Q: Which surface does the binder cover? The target is a HEPN domain-containing protein from a Candidatus Bathyarchaeota archaeon, and the binder is an antibody Fv.

Target sequence: MEPALRGIIEKVIDEELSDDKLGSNHSVFNAFKDRGLIDSVSSAMFGRVYMRAYQAWLDYKASHAEEPRPEEAVELVRIFETRAIEIKSKITGIASL

Starting design: VH: EVQLVQSGAEVKKPGSSVKVSCKASGGSSSYYSYSWVRQAPGQGLEWMGVILLNYDTRNYAQKFQGRVTITADESTSTAYMELSSLRSEDTAVYYCARANRSKKSKKFSTYWGQGTLVTVSS VL: NFMLTQPHSVSESPGKTVTISCTRSSGLIRLSFVQWYQQRPGSAPTTVIYDNDNRQSGVPDRFSGSIDSSSNSASLTISGLKTEDEADYYCQSLDDNTDNNVFGGGTKLTVL

In silico complex, binder last:
Amino acid sequence: MEPALRGIIEKVIDEELSDDKLGSNHSVFNAFKDRGLIDSVSSAMFGRVYMRAYQAWLDYKASHAEEPRPEEAVELVRIFETRAIEIKSKITGIASL
Amino acid sequence: EVQLVQSGAEVKKPGSSVKVSCKASGGSSSYYSYSWVRQAPGQGLEWMGVILLNYDTRNYAQKFQGRVTITADESTSTAYMELSSLRSEDTAVYYCARANRSKKSKKFSTYWGQGTLVTVSS
Amino acid sequence: NFMLTQPHSVSESPGKTVTISCTRSSGLIRLSFVQWYQQRPGSAPTTVIYDNDNRQSGVPDRFSGSIDSSSNSASLTISGLKTEDEADYYCQSLDDNTDNNVFGGGTKLTVL
Repeated sequence: MEPALRGIIEKVIDEELSDDKLGSNHSVFNAFKDRGLIDSVSSAMFGRVYMRAYQAWLDYKASHAEEPRPEEAVELVRIFETRAIEIKSKITGIASL
Repeated sequence: EVQLVQSGAEVKKPGSSVKVSCKASGGSSSYYSYSWVRQAPGQGLEWMGVILLNYDTRNYAQKFQGRVTITADESTSTAYMELSSLRSEDTAVYYCARANRSKKSKKFSTYWGQGTLVTVSS
Repeated sequence: NFMLTQPHSVSESPGKTVTISCTRSSGLIRLSFVQWYQQRPGSAPTTVIYDNDNRQSGVPDRFSGSIDSSSNSASLTISGLKTEDEADYYCQSLDDNTDNNVFGGGTKLTVL
């Protein structure tokens, strides 16, 4: 994927891991768990970070009149695999004992 | 440094409830949580649940779901664990643990209370 | 929930090195955050290692943590073993599927 697109994706991930976003998302997903709609707040939050990055990828391609490419999707997953420990640490932060 | 002081030992009858307190001194307003862990005589550590203070989020082990309530009062820096419908197998030492994660350094630290013996007997 | 399996006991002489293992039954240990706790007889647990390989403040540097992806295990290594290290040791990690914390069964370390 282009360096500019990768930079946008990395920045969106960083923004989703901010205190304000983590706090508001915890509140929403905790309400879902209390209602029995999900089993894990941390898994839902990870999925949200991924979907925000996924949307940023699609928005970039659309704004440049380009089609999303399969190799870019693979690369997006690799970004998350590379950053998985960082993302999970910030999401689960103090939920670990 | 955080110090945790728990309430004193209790003797309870089957079917009753117990509420153990855990008062913290020190610590910051960083990310933090209170967990409750118990240890039956001669046994290992068993996780009961957690409260995440910054999000008012609670999570309980399935074994205790419906019997355990974990709360905290930030104005007094005190966490509470209440266990209802007590049975003899609930006889254990109950520990509170406070986990902190610094925003700046991202260092994680966990501090433990001294434990509270709860004995359930007829 | 996954299980964390530890040896029931290990022993070693003062000055030597001991390693306590903690094997995860399902899911990848390399994507886990493993904590290690020490519990001396009659005492509350204290935290030794957090996030796989970081020492909590005040813990001697002869304590170290590591991960082995091939065996799907975490390890606590204690070098320069001292009689004061005689204790029970527990590993612990969060299960991301349930948000439950899981403890290993504990390992009794004897220093002979």

A: It covers a mostly helical face, including the stretch from Asp19 to Lys33, a patch around Val41, and the last helix with its tail, ending at Leu97. Every structure and binding verdict here comes from computation, not measurement. Binder residues are marked heavy or light, and unmarked residues are the target's. Numbering runs sequentially along each chain.

Q: Light Asp99 forms a salt bridge with Lys33 and hydrogen bonds with Ser40, Val41 and Ser42. Is light D99N tolerated without loss of affinity?

A: Yes, predicted affinity is about unchanged, and the starting design stays. The pose shifts and the asparagine only grazes the target, so the aspartate's bonds appear dispensable here.

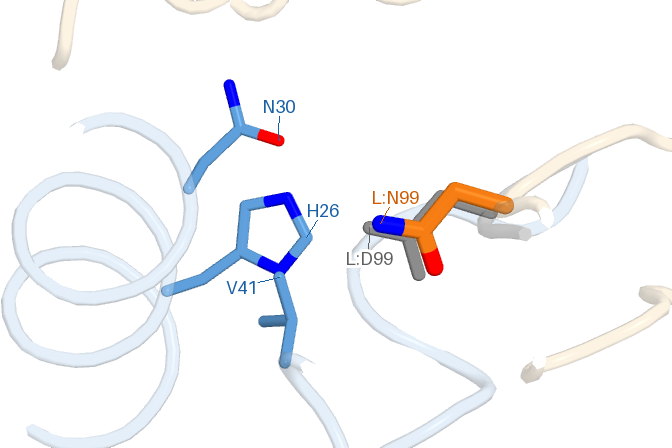
Light D99N is shown near His26, Asn30 and Val41, with the old side chain gray, the new one orange and target residues blue. Here and below, any dashes link polar atoms that lie close in one sampled model; the text goes by what most predictions agree on, which may be fewer bonds.

Q: Heavy Asn59 hydrogen-bonds to Lys33. What's the binding verdict on heavy N59Y?

A: Indifferent: no real change is predicted, so it is not kept. The tyrosine rests against Lys33, Val41 and Ala95, perhaps trading a hydrogen bond for packing of similar value.

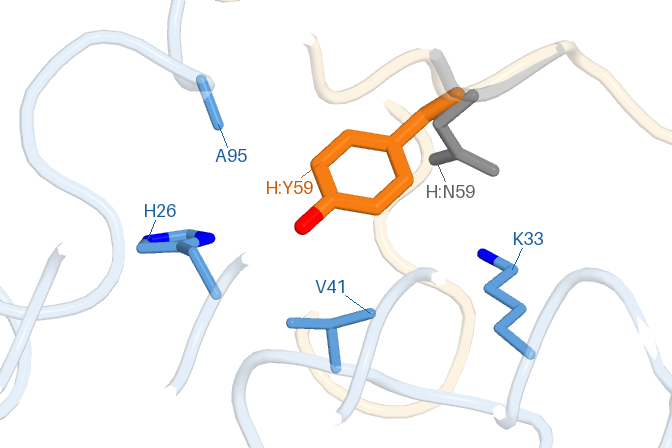
Heavy N59Y is shown with His26, Lys33, Val41 and Ala95.

Q: Light Thr98 just brushes Lys33, Asp39 and Ser40. Changing it along with heavy Asn59, is heavy N59D/light T98N worth pursuing?

A: No, it is predicted to bind worse. No reliable pose emerges, so contacts cannot explain the loss.

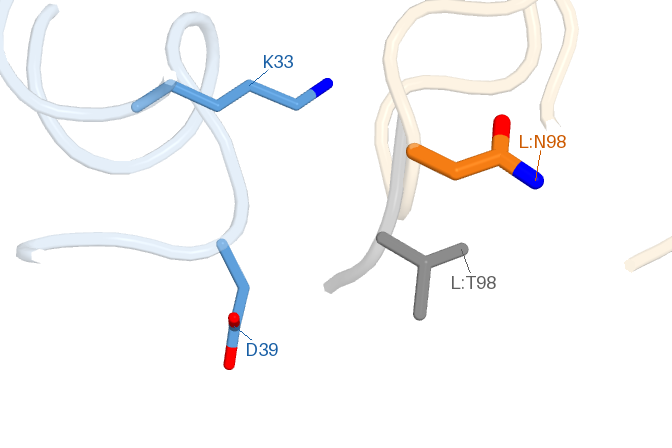
Light T98N is shown with Lys33 and Asp39.

Q: Heavy Phe108 lies against Leu97. Is heavy F108K tolerated?

A: Yes, and predicted affinity even improves, making this the best design so far. The lysine still touches Leu97 and adds hydrogen bonds to the backbone of Ser96 and Leu97. Its amine probably suits the oxygens at the chain's end, to which a phenyl ring offers no such bonds.

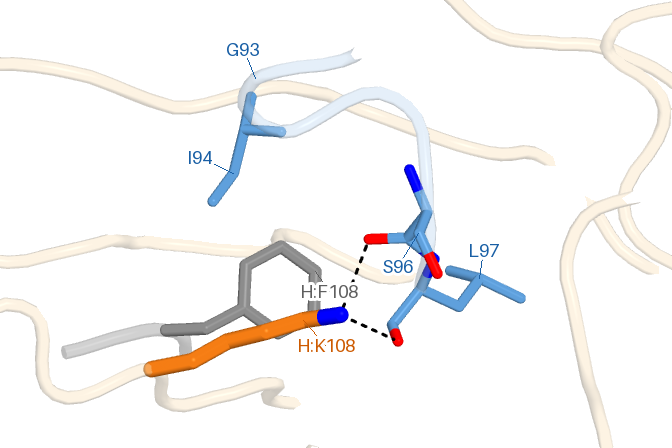
Heavy F108K is shown with Gly93, Ile94, Ser96 and Leu97.

Q: In that design, heavy Ala99 touches Ile94, and light Asn101 bonds to the backbone of Ala95 and Leu97. What's the verdict on heavy A99V/light N101D?

A: Favorable: predicted binding is stronger, and both substitutions carry forward. In a shifted pose, the valine meets Leu97, while the aspartate hydrogen-bonds to Ser96 and the Leu97 backbone. The tail may fit better, though this step cannot divide the credit.

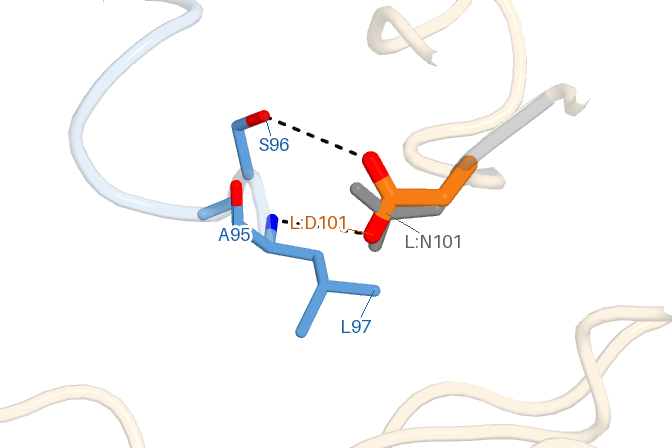
Light N101D is shown with Ala95, Ser96 and Leu97.

Q: Light Thr98 now only grazes Lys33. Is light T98W worth pursuing?

A: No, modelled binding is far worse. The tryptophan contacts Ser42, Phe46, Lys88 and Thr92, but the pose moves and heavy Tyr55 loses bonds to Asp20 and Ser27. Accommodating the large ring may cost more than it gains.

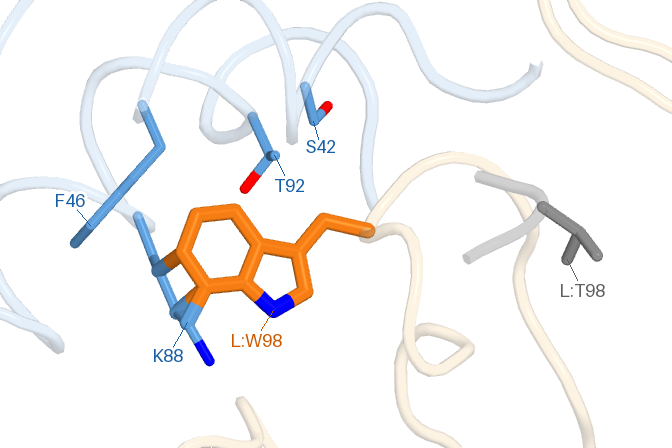
Light T98W is shown with Ser42, Phe46, Lys88 and Thr92.

Q: Light Ser32 hardly reaches Ser89 and Thr92. Does affinity survive light S32I?

A: No, predicted affinity falls sharply. The isoleucine finds no lasting contact, and heavy Tyr55 loses its hold on Asp20, Ser24 and Ser27. A larger hydrophobic residue may disturb how this light-chain loop sits.

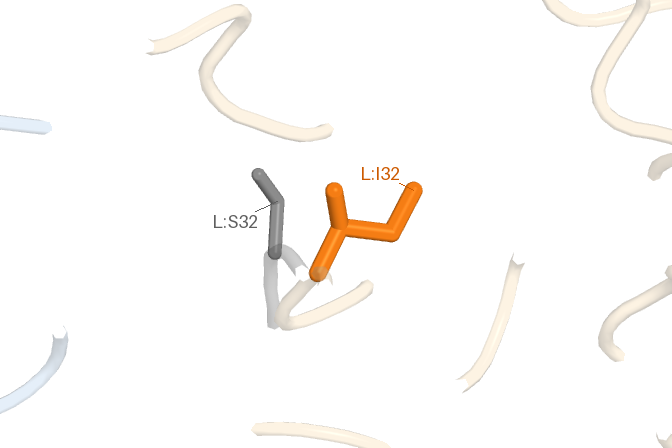
Light S32I is shown, with no target residue close enough to draw.

Q: Heavy Val99 touches Leu97. What's the verdict on changing it together with that serine, as heavy V99M/light S32L?

A: Unfavorable: computed binding is much weaker. The pose shifts, with methionine still on Leu97 and leucine lacking a steady partner. This echoes the previous step, although the methionine may share the blame.

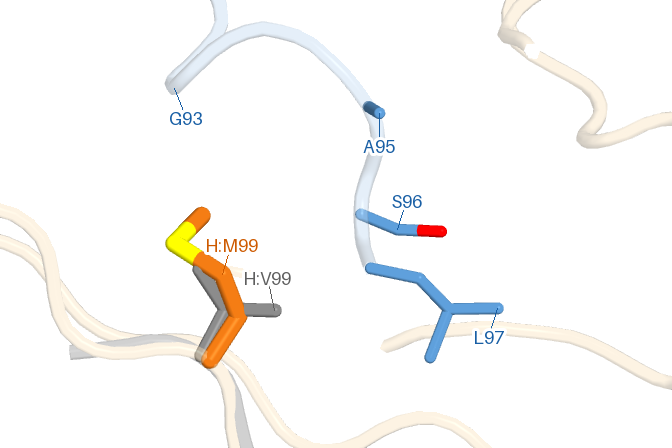
Heavy V99M is shown with Gly93, Ala95, Ser96 and Leu97.

Q: Heavy Leu52 contacts Ala95, and light Leu94 contacts Thr92, Ala95 and Ser96. Is heavy L52I/light L94I worth pursuing?

A: No, it is expected to bind worse. Both isoleucines keep those partners, but heavy Arg101 loses a salt bridge to Asp19. Branching nearer the backbone might nudge neighboring residues.

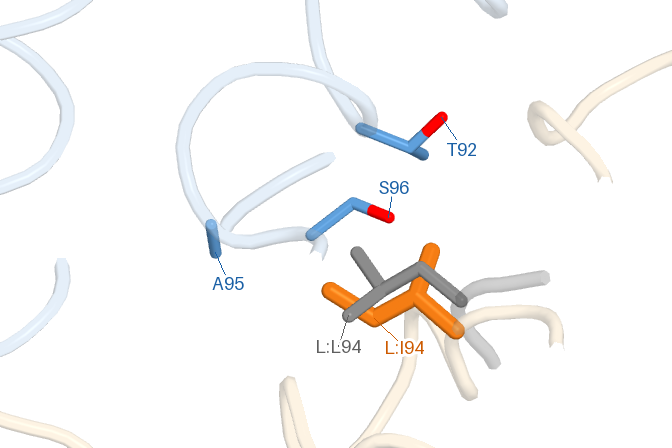
Light L94I is shown with Thr92, Ala95 and Ser96.

Q: Heavy Arg101 has that bridge in the best design so far. Is heavy R101S tolerated?

A: No, much of the predicted affinity is lost. The serine only skims Gly93, and the pose shifts. Arginine's reach and positive charge likely both matter opposite Asp19.

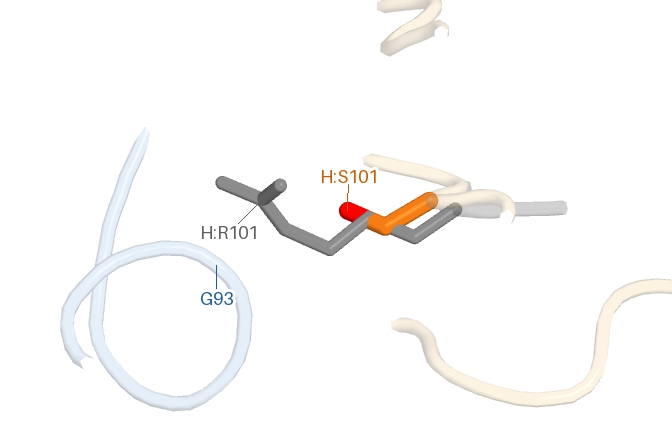
Heavy R101S is shown with Gly93.

Q: Heavy Thr57 rests on Asn30, and light Phe33 on Ser89 and Lys90. What's the verdict on heavy T57S/light F33P?

A: Favorable: modelled binding is stronger, and this becomes the best design so far. The serine hydrogen-bonds to Asn30 and touches Ala31 and Asp34, while the proline lies against Ser89, Thr92 and Gly93. Smaller side chains may let both helices settle closer, but neither substitution is tested alone.

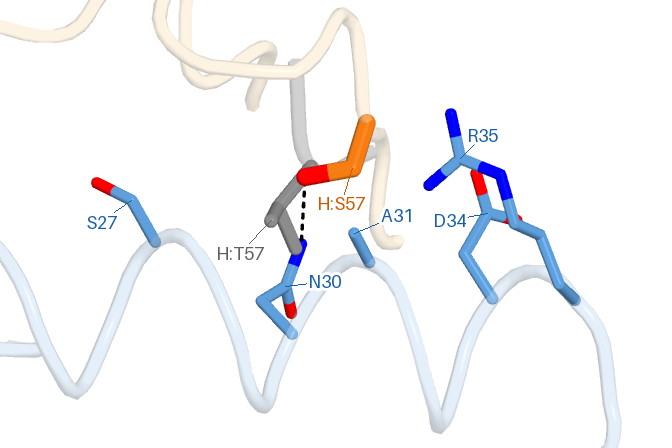
Heavy T57S is shown with Ser27, Asn30, Ala31, Asp34 and Arg35.

Q: Heavy Lys108 and light Asp101 both bond to the Leu97 backbone, and the aspartate also to Ser96. Is heavy K108R/light D101N tolerated?

A: Yes, with predicted affinity about unchanged, so the pair is not adopted. The pose shifts, yet both new residues still bond to the Leu97 backbone. The tail seems to accept more than one set of polar partners.

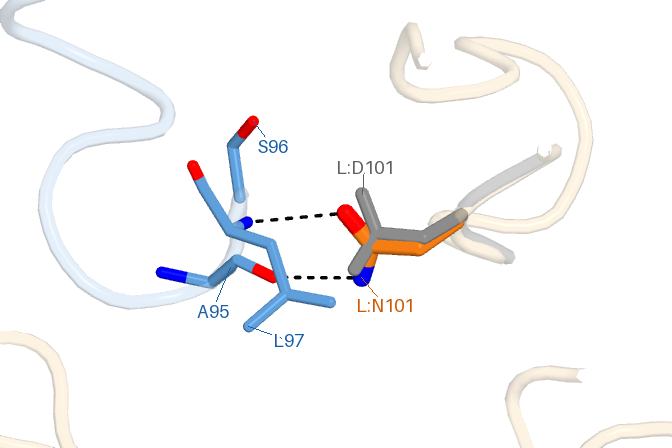
Light D101N is shown with Ala95, Ser96 and Leu97.

Q: Heavy Ser57 engages Asn30, Ala31 and Asp34, and heavy Val99 still touches Leu97. Is heavy S57Y/V99W worth pursuing?

A: No, predicted binding is worse. The tryptophan keeps Leu97 and bonds to the Ser96 backbone, while the tyrosine touches His26 and Asn30 without the serine's hydrogen bond. Bulk at either site could be responsible.

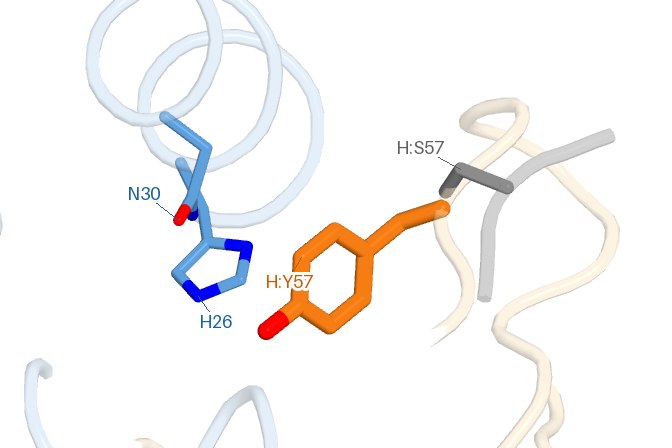
Heavy S57Y is shown with His26 and Asn30.

Q: Light Leu31 lies against Ile85 and Lys88, and its backbone bonds to Thr92. What's the verdict on light L31F?

A: Indifferent: computed binding is about the same, and leucine stays. Phenylalanine makes the same contacts, suggesting that either hydrophobic side chain serves.

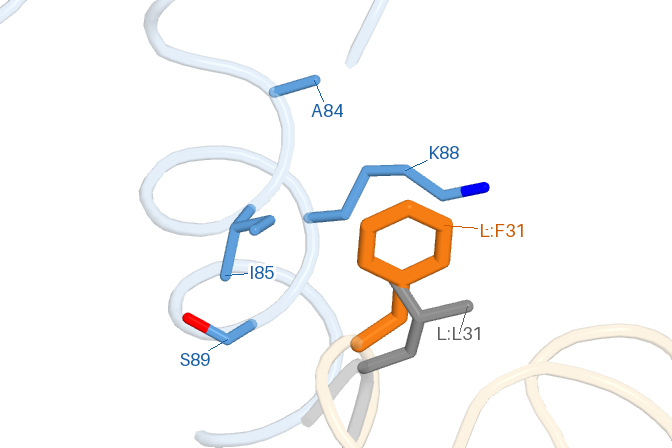
Light L31F is shown with Ala84, Ile85, Lys88 and Ser89.

Q: Heavy Tyr31 touches Gly23 and bonds to His26, while light Pro33 sits on the last helix. Is heavy Y31Q/light P33N worth pursuing?

A: No, it is predicted to bind far worse. The glutamine scarcely reaches the target, though the asparagine bonds to Ser89 and Thr92. Those bonds apparently cannot replace what one or both rings supply.

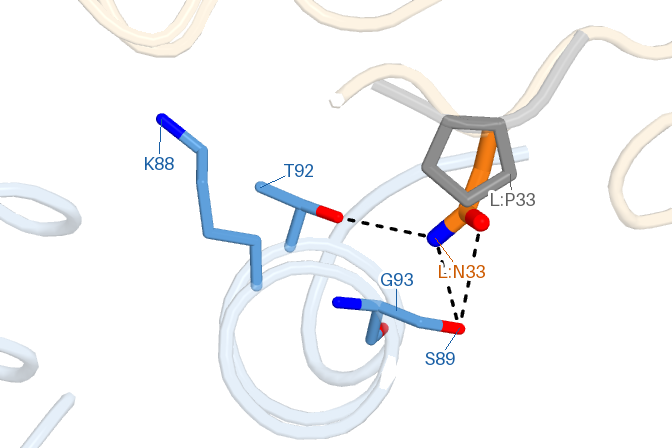
Light P33N is shown with Lys88, Ser89, Thr92 and Gly93.

Q: Light Asp96 rests against Thr92. Is light D96L tolerated?

A: No, predicted affinity drops steeply. The leucine touches Lys88 and Thr92, but the pose shifts and heavy Tyr31 leaves Gly23 and His26. An acid may suit the vicinity of Lys88, although the aspartate's own contact does not explain so large a loss.

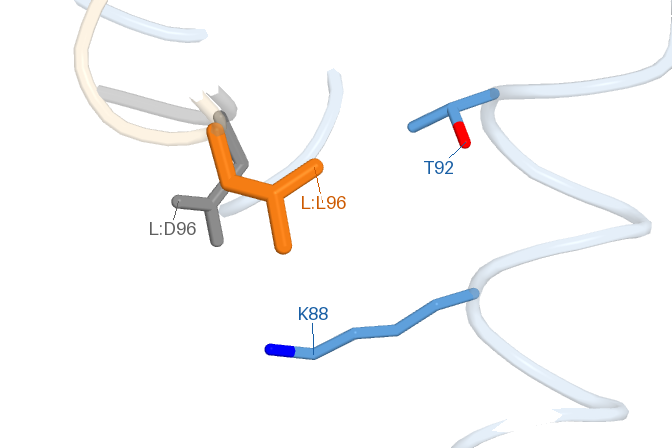
Light D96L is shown with Lys88 and Thr92.

Q: Heavy Ser30 grazes Asp20. Heavy Tyr55 lies on Ser27 and Val28, its backbone bonding to Arg35. What's the verdict on heavy S30A/Y55F?

A: Unfavorable: weaker binding is predicted. The alanine has no stable contact, and the phenylalanine lies on Gly23 and Ser24 instead. Either lost hydroxyl might help position these loops.

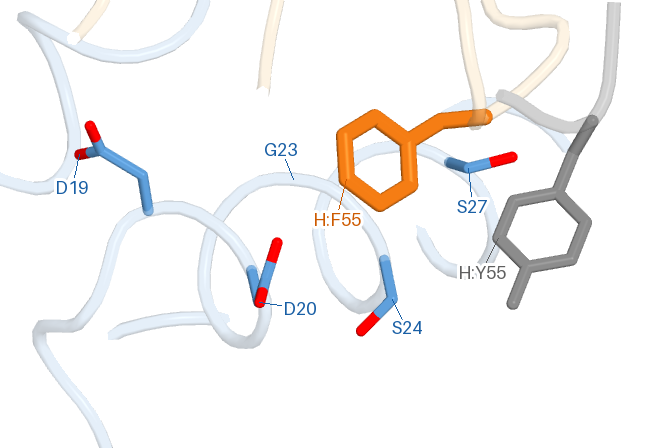
Heavy Y55F is shown with Asp19, Asp20, Gly23, Ser24 and Ser27.

Q: With light Leu31 on Ile85 and Lys88, and light Asp96 on Thr92, is light L31H/D96L worth pursuing?

A: No, modelled binding is far worse. The pose shifts, the histidine keeps only Lys88, and the leucine lies against Ser42 and Lys88. Light D96L alone does comparable harm, so the histidine's share is unclear.

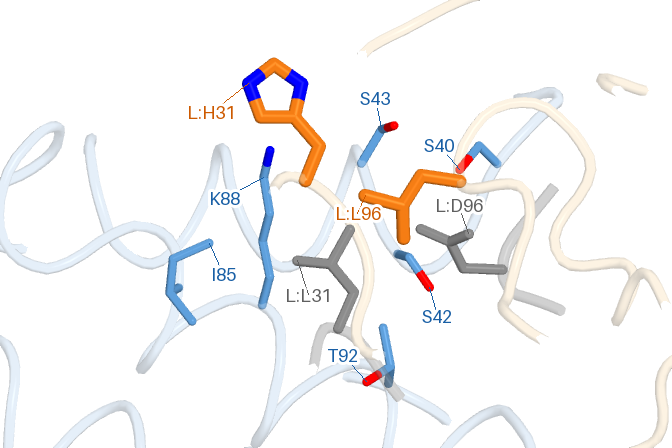
Light L31H/D96L is shown with Ser40, Ser42, Ser43, Ile85, Lys88 and Thr92.

Q: Which design comes out best overall?

A: The one carrying heavy T57S/A99V/F108K and light F33P/N101D. Its predicted binding is far better than the starting design's, and its interface is modelled with confidence.

Final design: VH: EVQLVQSGAEVKKPGSSVKVSCKASGGSSSYYSYSWVRQAPGQGLEWMGVILLNYDSRNYAQKFQGRVTITADESTSTAYMELSSLRSEDTAVYYCARVNRSKKSKKKSTYWGQGTLVTVSS VL: NFMLTQPHSVSESPGKTVTISCTRSSGLIRLSPVQWYQQRPGSAPTTVIYDNDNRQSGVPDRFSGSIDSSSNSASLTISGLKTEDEADYYCQSLDDNTDNDVFGGGTKLTVL

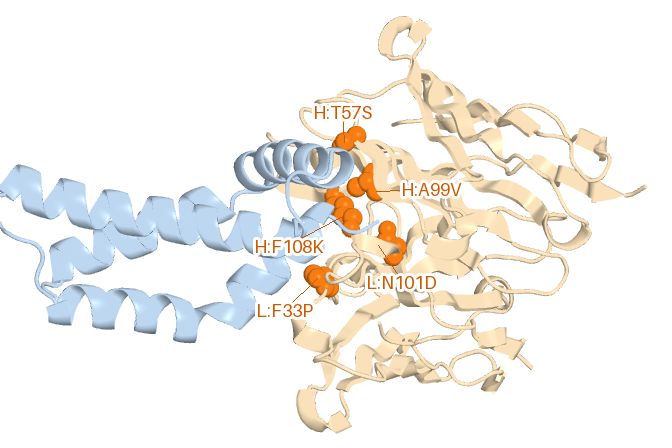
The whole final complex is shown with the target pale blue, the binder pale orange and side chains that differ from the start as orange spheres.

Q: What does this target want from a binder?

A: The predictions favor a mixed polar and hydrophobic pocket for the tail at Ser96 and Leu97. Lysine at heavy 108 with aspartate at light 101 supplies hydrogen bonds, and arginine with asparagine does about as well. Heavy Val99, heavy Trp112 and light Phe103 surround Leu97.

Along the last helix, they favor leucine or phenylalanine at light 31, together with light Pro33, light Leu94 and light Asp96. Across the interface, they favor the long, positive heavy Arg101 opposite Asp19 and the small, polar heavy Ser57 at Asn30, with heavy Tyr31, heavy Leu52 and heavy Tyr55 covering the helix between. Several of these preferences rest on paired substitutions alone.

They disfavor serine at heavy 101, leucine at light 96, and large hydrophobic residues at light 32 or light 98. Extra local contacts often come with losses elsewhere, so the predictions favor side chains that let the binder hold the tail and both helices at once.